Q: Start with a phenylalanine. It sits in a strand of the target, with a proline beside it, and both chains of the starting antibody reach it. The target is the DUF982 domain-containing protein from Chelativorans.
Target sequence: MENSSFEVPVTIFVGLGFPTSVSSVAEGYALLAEWPYSRRDRAHSIALKACRAALDGMIDAETARGTFVAFARKTGILIPEPVIAARQTKVLGRQVSA
Starting antibody Fv, heavy then light chain: VH: QVQLLESGAELARPGASVKLSCKASGYSFTFSWFQWVRQRPGQGLEWIGAIDLKNGIARYSQKFKGKATLTADTSSSTASMQLSSLASEDSAVYYCARISPYGEYWGQGTSVTVSS VL: DIQMTQSPSSLSASLGGKVTITCKANQDSGKKLAWYQHKPGKGPRLLIYYTSIRQSGISSRFSGSGSGRDYSFSISNLEPEDAATYYCLQNYNGVDTFGGGTKLEIK

Predicted starting complex, target first:
């Protein structure tokens, strides 16, 4: 199994507002694998498959992280990452995007 | 299958302390907080606090700061709550729950009776 | 901590009917609100979380809605097993607060 740590953990809500970190593909996969069948949708399927593929060494951990973040955002459990977003915006947003 | 094993009923004198425990067993969930709630006779539910099993960080309602102390032992999957300086107002049924991103698992409640 | 007003405090309704319960808070919790059922001698049971998402295994007869400071919970097609006390729970800044509860009797 590949080392599956994320460069930056994904922070999610547990329950109504208790934060926790998902720090690796293995942790993300475990959460997705235990997700209730009645709540599984396309975002869940994409993330589960991507996390599985990353555990098998077929894609990198950061690609799987992106699909997990999309799943977490769509389900409403994502806590935003202002530090990383600010750095990416600065690089992409030089005058052209303002 | 997750099960919560709660400590037994407590009878205490005013001014004493008691420690309640709540142990999770069964298939492990990766992400957990434990929360504590009480119901005094004839009253509604009161939220006491919650603790992250992974790192021991606790949050409390303002009413229970100084009354309740939450701890966690990750190796035994056990959350504990110590209630100090017990008064008759602390007589209640106390519930623990394990919280995950997709569900909650509740205990059946532990009775605490404070009498002179 | 949030101050919560849950209405009504008690309610009587007929089998097959529909009831609606409201919770109002003095702070916007960002939809971090849940609804619980509680019967004597048993632990609380999560029905709805994050305003409108049913917990796994919960009947579609239970529903929730709302935003900001105002939230509603409904039970349709009432059954005898619905007799219980219902509570809202809101999270604000990492601390939860229960509403005062609504006792539902089925006549």
């Amino acid at each position: 199994m590949e080392n599956s740590s994320f460069e930056v953990p994904v922070t999610i809500f547990v329950g109504l507002g208790f934060p926790t970190s998902v720090s690796s593909v293995a942790e993300g996969y475990a959460l997705l694998a235990e997700w209730p069948y009645s709540r599984r949708d396309r975002a869940h399927s994409i993330a589960l498959k991507a996390c599985r593929a990353a555990l098998d060494g077929m894609i990198d951990a950061e690609t799987a992280r992106g699909t997990f973040v999309a799943f977490a955002r769509k389900t409403g459990i994502l806590i935003p990452e202002p530090v990383i977003a600010a750095r990416q915006t600065k690089v992409l947003g030089r005058q052209v995007s303002a | 299958q997750v099960q919560l094993l709660e400590s037994g009923a407590e009878l205490a004198r005013p001014g004493a302390s008691v420690k309640l425990s709540c142990k999770a067993s069964g298939y492990s969930f990766t992400f957990s907080w434990f929360q504590w709630v009480r119901q005094r006779p004839g009253q509604g539910l009161e939220w006491i606090g919650a603790i992250d099993l992974k790192n021991g960080i606790a949050r409390y309602s303002q009413k229970f700061k100084g009354k309740a102390t939450l701890t966690a032992d990750t190796s035994s999957s056990t959350a504990s709550m110590q209630l100090s300086s017990l008064a008759s107002e602390d007589s209640a049924v106390y519930y623990c729950a394990r919280i995950s991103p997709y569900g909650e698992y509740w205990g059946q409640g532990t009775s605490v009776t404070v009498s002179s | 901590d949030i101050q919560m007003t849950q209405s009504p405090s008690s309610l009587s309704a007929s089998l097959g009917g529909k009831v609606t319960i409201t919770c109002k808070a003095n702070q916007d919790s960002g939809k971090k609100l849940a609804w619980y059922q509680h019967k004597p001698g048993k632990g609380p049971r999560l029905l709805i979380y994050y305003t409108s998402i049913r917990q796994s295994g919960i009947s579609s007869r239970f529903s929730g809605s709302g935003s900001g400071r105002d939230y509603s919970f409904s039970i349709s097609n009432l059954e005898p097993e619905d007799a219980a006390t219902y509570y809202c729970l809101q999270n604000y800044n990492g601390v939860d607060t229960f509403g005062g509860g609504t006792k539902l009797e089925i006549k």
Numbering runs sequentially along each chain, with H: for heavy and L: for light. Which residue is it, and what surrounds it?

A: It is target Phe18. Structures and outcomes here are all computed, never measured, so whether any of these antibodies really binds is unknown. In the starting model, H:Trp33, H:Trp47, H:Ala50, H:Ile99 and L:Asp96 pack on Phe18, and H:Trp33 also hydrogen-bonds to the backbone of target Pro19. Nearby, H:Lys54 forms a salt bridge with target Glu27, H:Pro101 lies on target Ile12, Val14 and Leu31, and several light-chain residues gather on target Leu16.

Q: Predict the consequence of L:I53V plus L:N91D for target engagement.

A: Probably no change in engagement, so the starting antibody stays the current lead. L:Ile53, in CDR-L2, has no steady target contact, and neither does valine. L:Asn91, in CDR-L3, packs on target Leu16, and aspartate still does. The preserved contacts plausibly explain the tie.

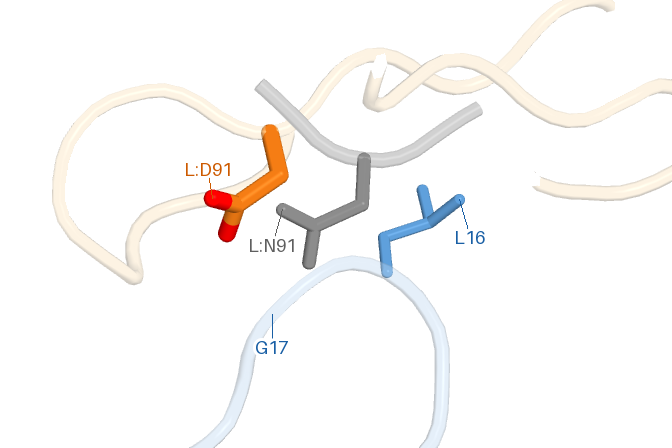
Close-up of L:N91D near target Leu16 and Gly17, with the old side chain gray, the new one orange and target residues blue. These views use one predicted model apiece and draw its polar contacts as dashes; the description keeps to bonds found in a majority of the models.

Q: What happens to binding if we go with H:F29L and L:K32F?

A: It gets weaker, by prediction, and the lead stands. H:Phe29, in CDR-H1, barely meets target Glu34, and leucine does no more. L:Lys32, in CDR-L1, packs on target Leu16, whereas phenylalanine lands on target Ile79, Val83 and Arg87. The whole pose shifts: H:Trp33 loses its hydrogen bond to Pro19, and new contacts elsewhere don't make up for it. The large aromatic ring may favor that other patch, but the two substitutions are not separated.

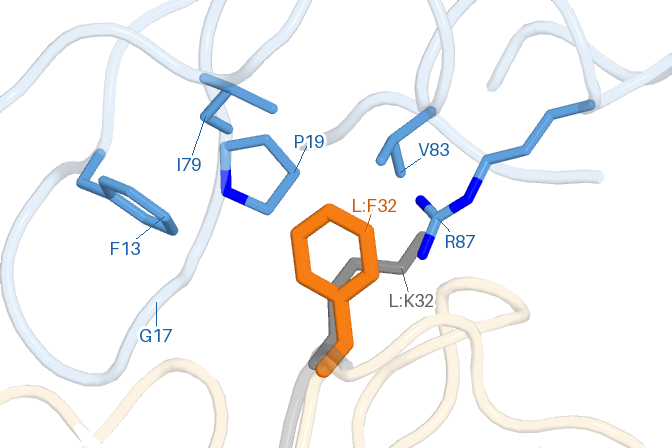
Close-up of L:K32F, the old binder laid onto the new pose, with target Phe13, Gly17, Pro19, Ile79, Val83 and Arg87.

Q: How is binding affected by H:P101E with L:G94E?

A: Negatively, according to the model; neither is kept. H:Pro101, in CDR-H3, packs on target Ile12, Val14 and Leu31, while glutamate packs only on target Trp35. H:Trp33 and H:Ile99 both lose Val14, and H:Ile99 also loses Phe18. L:Gly94, in CDR-L3, only grazes Phe18, and glutamate adds little beyond a light touch on Pro19. A charge probably suits this greasy patch poorly, though the mutant doesn't say which glutamate costs more.

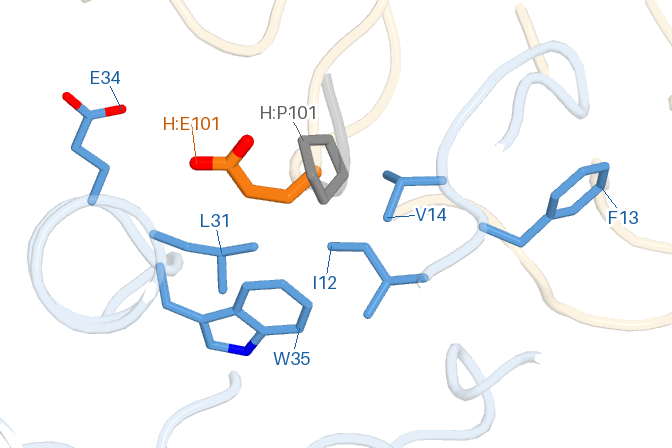
Close-up of H:P101E with target Ile12, Phe13, Val14, Leu31, Glu34 and Trp35.

Q: Claim: the L:G94L variant is a better binder than the current lead. Agree or disagree?

A: Disagree; it is predicted to be about equal, so the lead is unchanged. Leucine does pack on target Phe18, where glycine had only brushed it, but H:Phe31 in CDR-H1 lets go of target Thr20. The gain and the loss may cancel.

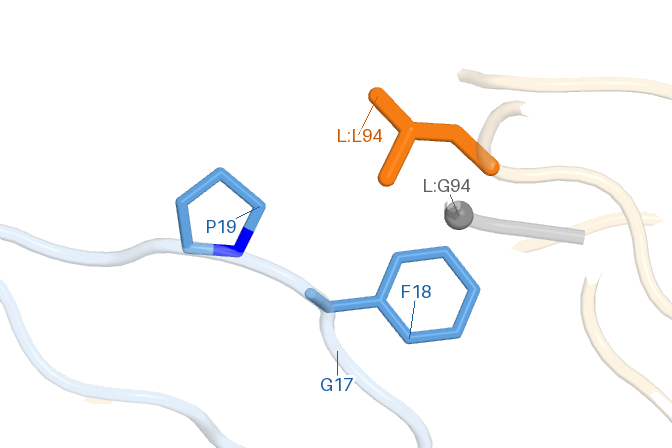
Close-up of L:G94L with target Gly17, Phe18 and Pro19.

Q: Is binding gained or reduced with L:R54K and L:S56N?

A: Neither; the prediction is unchanged, and so is the lead. Both positions are in CDR-L2. Residue 54 has no steady target contact as arginine or lysine, and residue 56 just skims target Pro36 and Ser38 as serine or asparagine. Side chains this peripheral probably have little to offer.

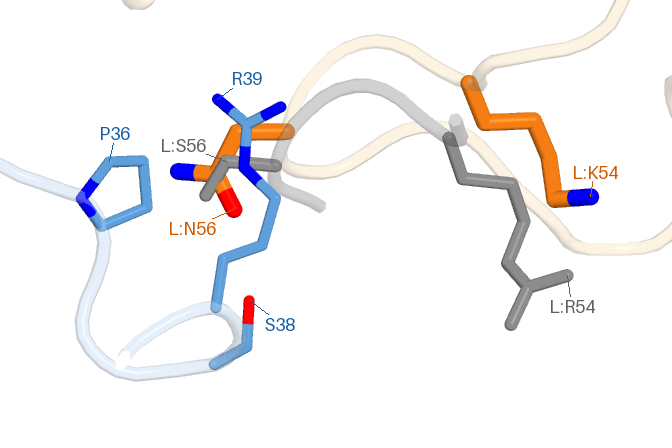
Close-up of L:S56N and L:R54K with target Pro36, Ser38 and Arg39.

Q: How would you describe the impact of H:R59Q and L:L89I on binding?

A: Negative, most likely, and the lead holds. H:Arg59, in CDR-H2, packs on target Pro19, but the shorter glutamine finds no steady contact. L:Leu89, in CDR-L3, packs on target Leu16, as isoleucine does, yet neighboring L:Lys32 loses its own packing there. Losing the arginine's reach may matter, but this pair can't prove it.

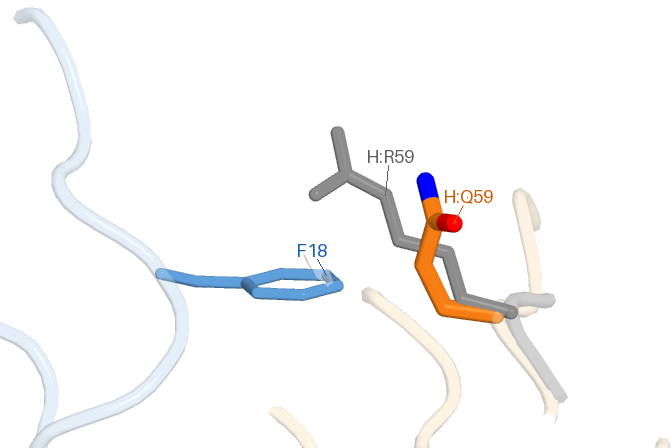
Close-up of H:R59Q, the old binder laid onto the new pose, with target Phe18.

Q: Predict the consequence of L:L33H and L:L89V for target engagement.

A: Probably no change in engagement; the lead remains. L:Leu33, in CDR-L1, makes only slight contact with target Leu16, and so does histidine. Valine at 89 still packs on Leu16. L:Lys32 drops off Leu16 here too, without a predicted penalty, which makes H:R59Q the likelier culprit in the previous mutant.

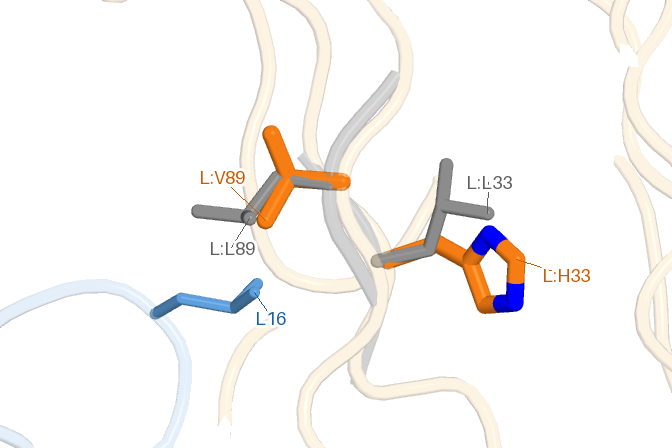
Close-up of L:L89V and L:L33H, the old binder laid onto the new pose, with target Leu16.

Q: What happens to binding if we go with L:Y49M?

A: Nothing really; it is predicted to be roughly unchanged, and the substitution is not carried forward. L:Tyr49, a framework residue, barely reaches target Leu16, while methionine packs on both Gly15 and Leu16. The contacts don't explain why that brings no benefit.

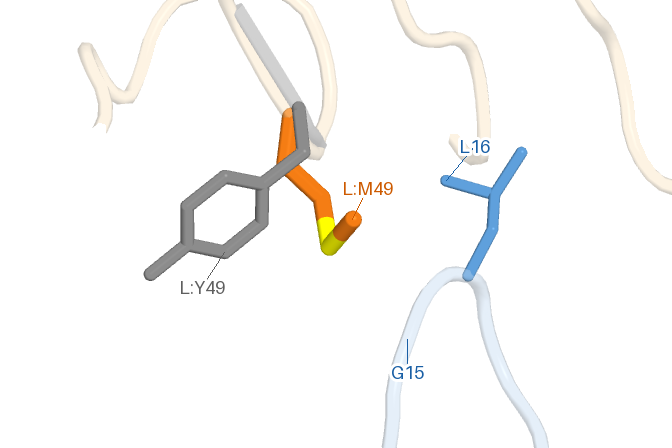
Close-up of L:Y49M, the old binder laid onto the new pose, with target Gly15 and Leu16.

Q: How is binding affected by L:L33Y?

A: It isn't, really, in the prediction, and the lead stays put. Tyrosine touches target Leu16 as faintly as leucine did. With histidine also tolerated, this position appears to sit at the margin.

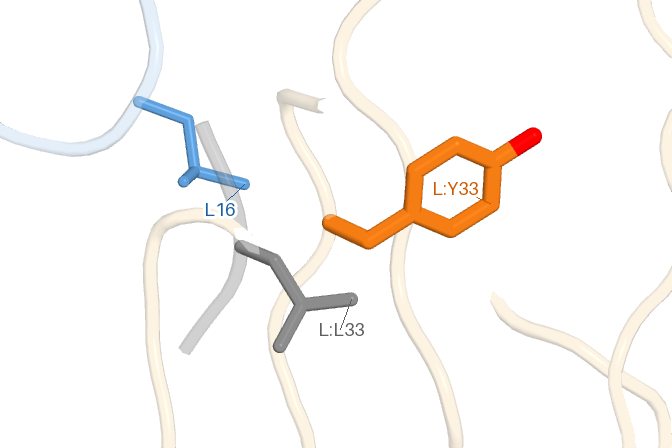
Close-up of L:L33Y with target Leu16.

Q: Claim: the H:I99L variant is a better binder than the current lead. Agree or disagree?

A: Agree, it is predicted to bind better, and it becomes the current lead. In CDR-H3, isoleucine packs on target Val14 and Phe18, while leucine packs on Gly15 and Phe18. The two side chains are equal in size and greasiness, so the difference probably lies in their shape.

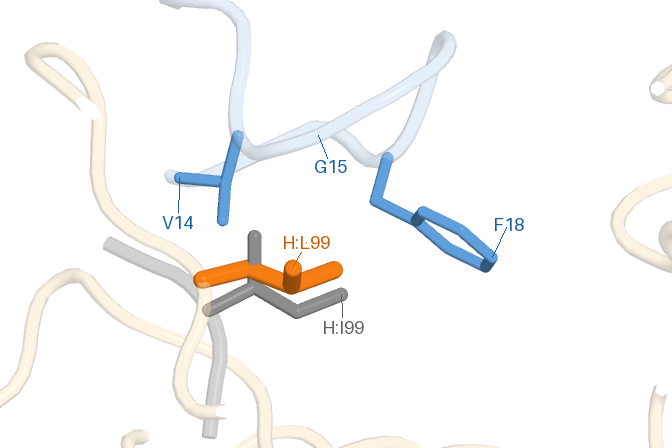
Close-up of H:I99L with target Val14, Gly15 and Phe18.

Q: Is binding gained or reduced with H:Y27V and H:L99N on that new lead?

A: Reduced, by prediction, so H:Leu99 stays. Asparagine at 99 no longer packs on Phe18 and only skims target Val14, Gly15 and Leu16. H:Tyr27, in CDR-H1, touches target Glu34 lightly, and valine loses even that. A polar side chain probably serves poorly against Phe18, though H:Y27V may contribute.

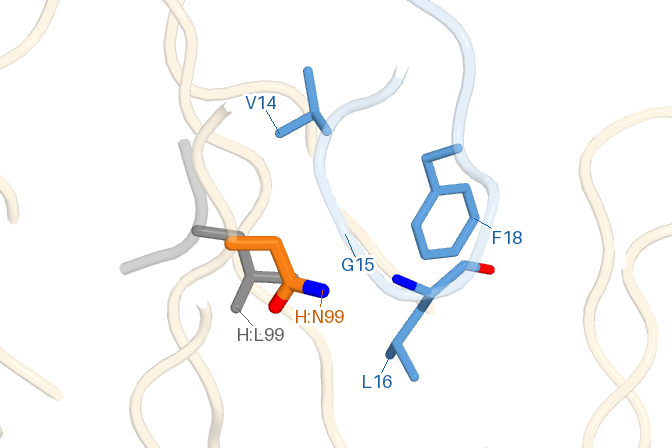
Close-up of H:L99N with target Val14, Gly15, Leu16 and Phe18.

Q: How would you describe the impact of H:P101G and L:A34G on binding?

A: Negative, most likely; both are dropped. Glycine at H:101 gives up the packing on target Ile12, Val14 and Leu31 for faint touches on Val14 and Gly15. L:Ala34, in CDR-L1, packs on Leu16, and glycine merely grazes it. L:Ile53 gains target Arg39, evidently not enough. Both substitutions remove side-chain bulk, the probable reason, but their shares are unknown.

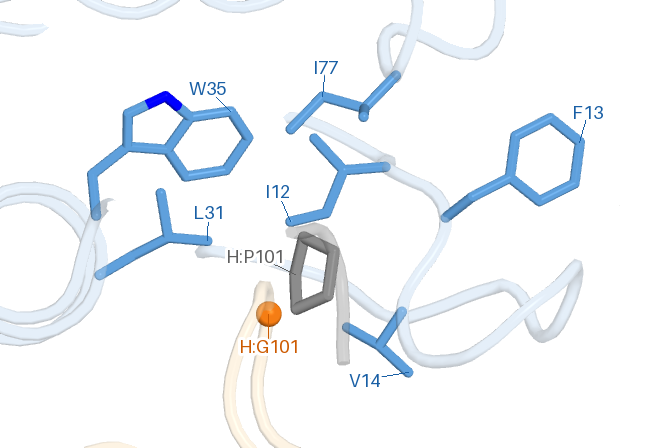
Close-up of H:P101G with target Ile12, Phe13, Val14, Leu31, Trp35 and Ile77.

Q: Predict the consequence of H:S100T and L:G94L for target engagement.

A: Probably stronger engagement, and the pair becomes the current lead. H:Ser100, in CDR-H3, lightly touches target Val14 and Gly15, as does threonine. L:Leu94 packs on Phe18 and Pro19, and L:Tyr50 gains a hydrogen bond to the backbone of target Gly17. Added greasy surface at L:94 may help, but L:G94L alone made no difference on the starting antibody, so the credit stays open.

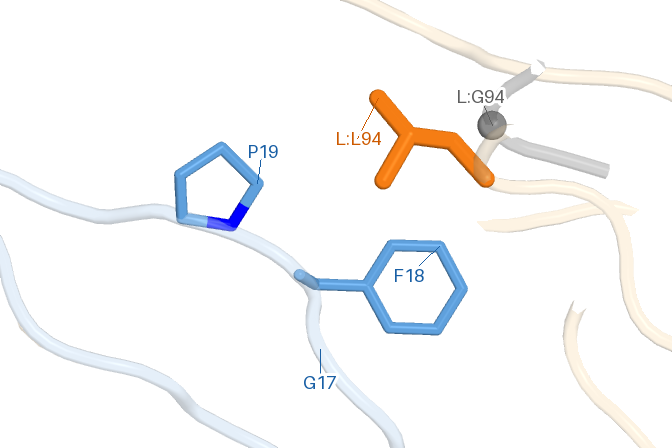
Close-up of L:G94L with target Gly17, Phe18 and Pro19.

Q: What happens to binding if we go with L:N91D and L:L94R?

A: Nothing really; the prediction is roughly level, and the lead keeps L:Asn91 and L:Leu94. Aspartate still packs on Leu16, and arginine still packs on Phe18 and Pro19, perhaps through the greasy part of its long chain. H:Leu99 also picks up Val14, with no visible benefit.

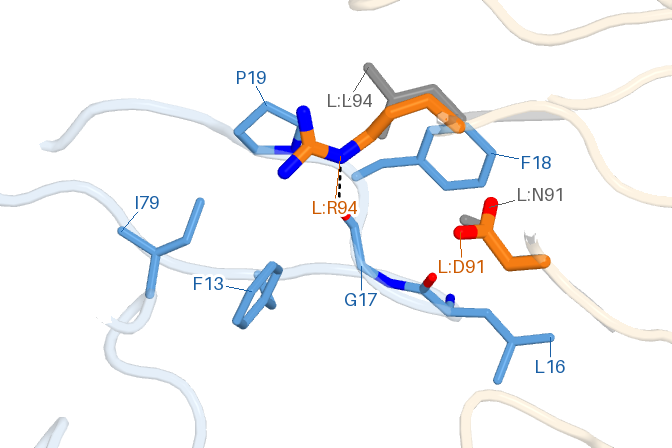
Close-up of L:L94R and L:N91D with target Phe13, Leu16, Gly17, Phe18, Pro19 and Ile79.

Q: How is binding affected by H:T30I and L:L94I?

A: Positively, by prediction, and both are carried forward. H:Thr30, in CDR-H1, gives a backbone hydrogen bond to target Thr20, whereas isoleucine packs on Glu27. L:Ile94 keeps Phe18 and Pro19. H:Phe29 gains Glu34 and L:Asn91 gains Gly17, but H:Tyr102 loses Glu34 and L:Ala34 loses Leu16. With contacts traded both ways, they don't settle the cause.

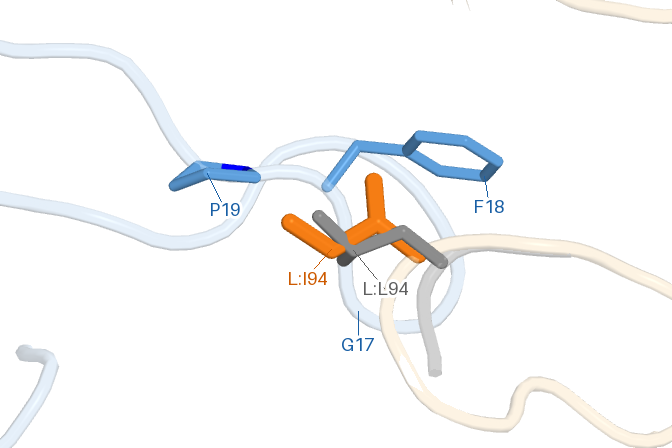
Close-up of L:L94I with target Gly17, Phe18 and Pro19.

Q: Where does that leave the antibody?

A: This last lead is the best overall, predicted to be far better than the start, with a confidently modelled interface. It carries H:T30I, H:I99L, H:S100T and L:G94I.
Final antibody Fv, heavy then light chain: VH: QVQLLESGAELARPGASVKLSCKASGYSFIFSWFQWVRQRPGQGLEWIGAIDLKNGIARYSQKFKGKATLTADTSSSTASMQLSSLASEDSAVYYCARLTPYGEYWGQGTSVTVSS VL: DIQMTQSPSSLSASLGGKVTITCKANQDSGKKLAWYQHKPGKGPRLLIYYTSIRQSGISSRFSGSGSGRDYSFSISNLEPEDAATYYCLQNYNIVDTFGGGTKLEIK

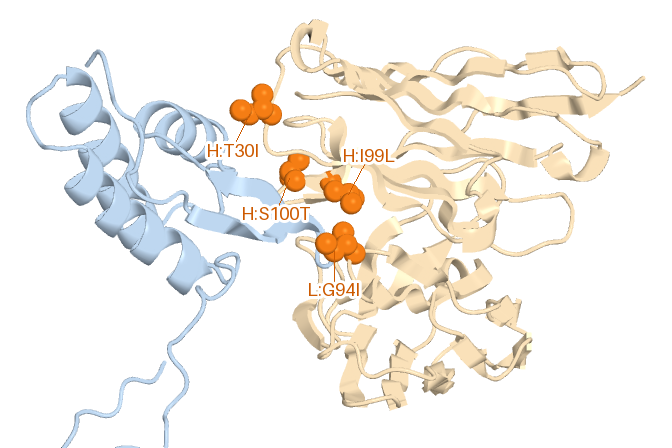
The whole final complex, target pale blue and binder pale orange, with side chains that differ from the start as orange spheres.

Q: So what does this target want from a binder?

A: The predictions favor greasy side chains around target Phe18: H:Trp33, H:Trp47 and H:Leu99, with L:Ile94 reaching Pro19 as well. At H:99, leucine beats isoleucine, and asparagine appears in a weaker mutant. H:Pro101 looks worth keeping against Ile12 and Val14, since glutamate and glycine both coincide with losses, each alongside another substitution. At L:94, leucine, isoleucine and arginine all keep the packing, while glutamate appears only in a losing pair.

Toward Glu27, H:Lys54 supplies a matching positive charge. On the light chain, L:Tyr50 and L:Asn91 hydrogen-bond to the backbone of Gly17 and Leu16 in the final model, though aspartate at 91 is tolerated. L:Lys32 is best left alone, as phenylalanine there accompanies a shifted pose, and H:Arg59 is probably best kept too. L:33, L:54 and L:56 seem to offer little either way.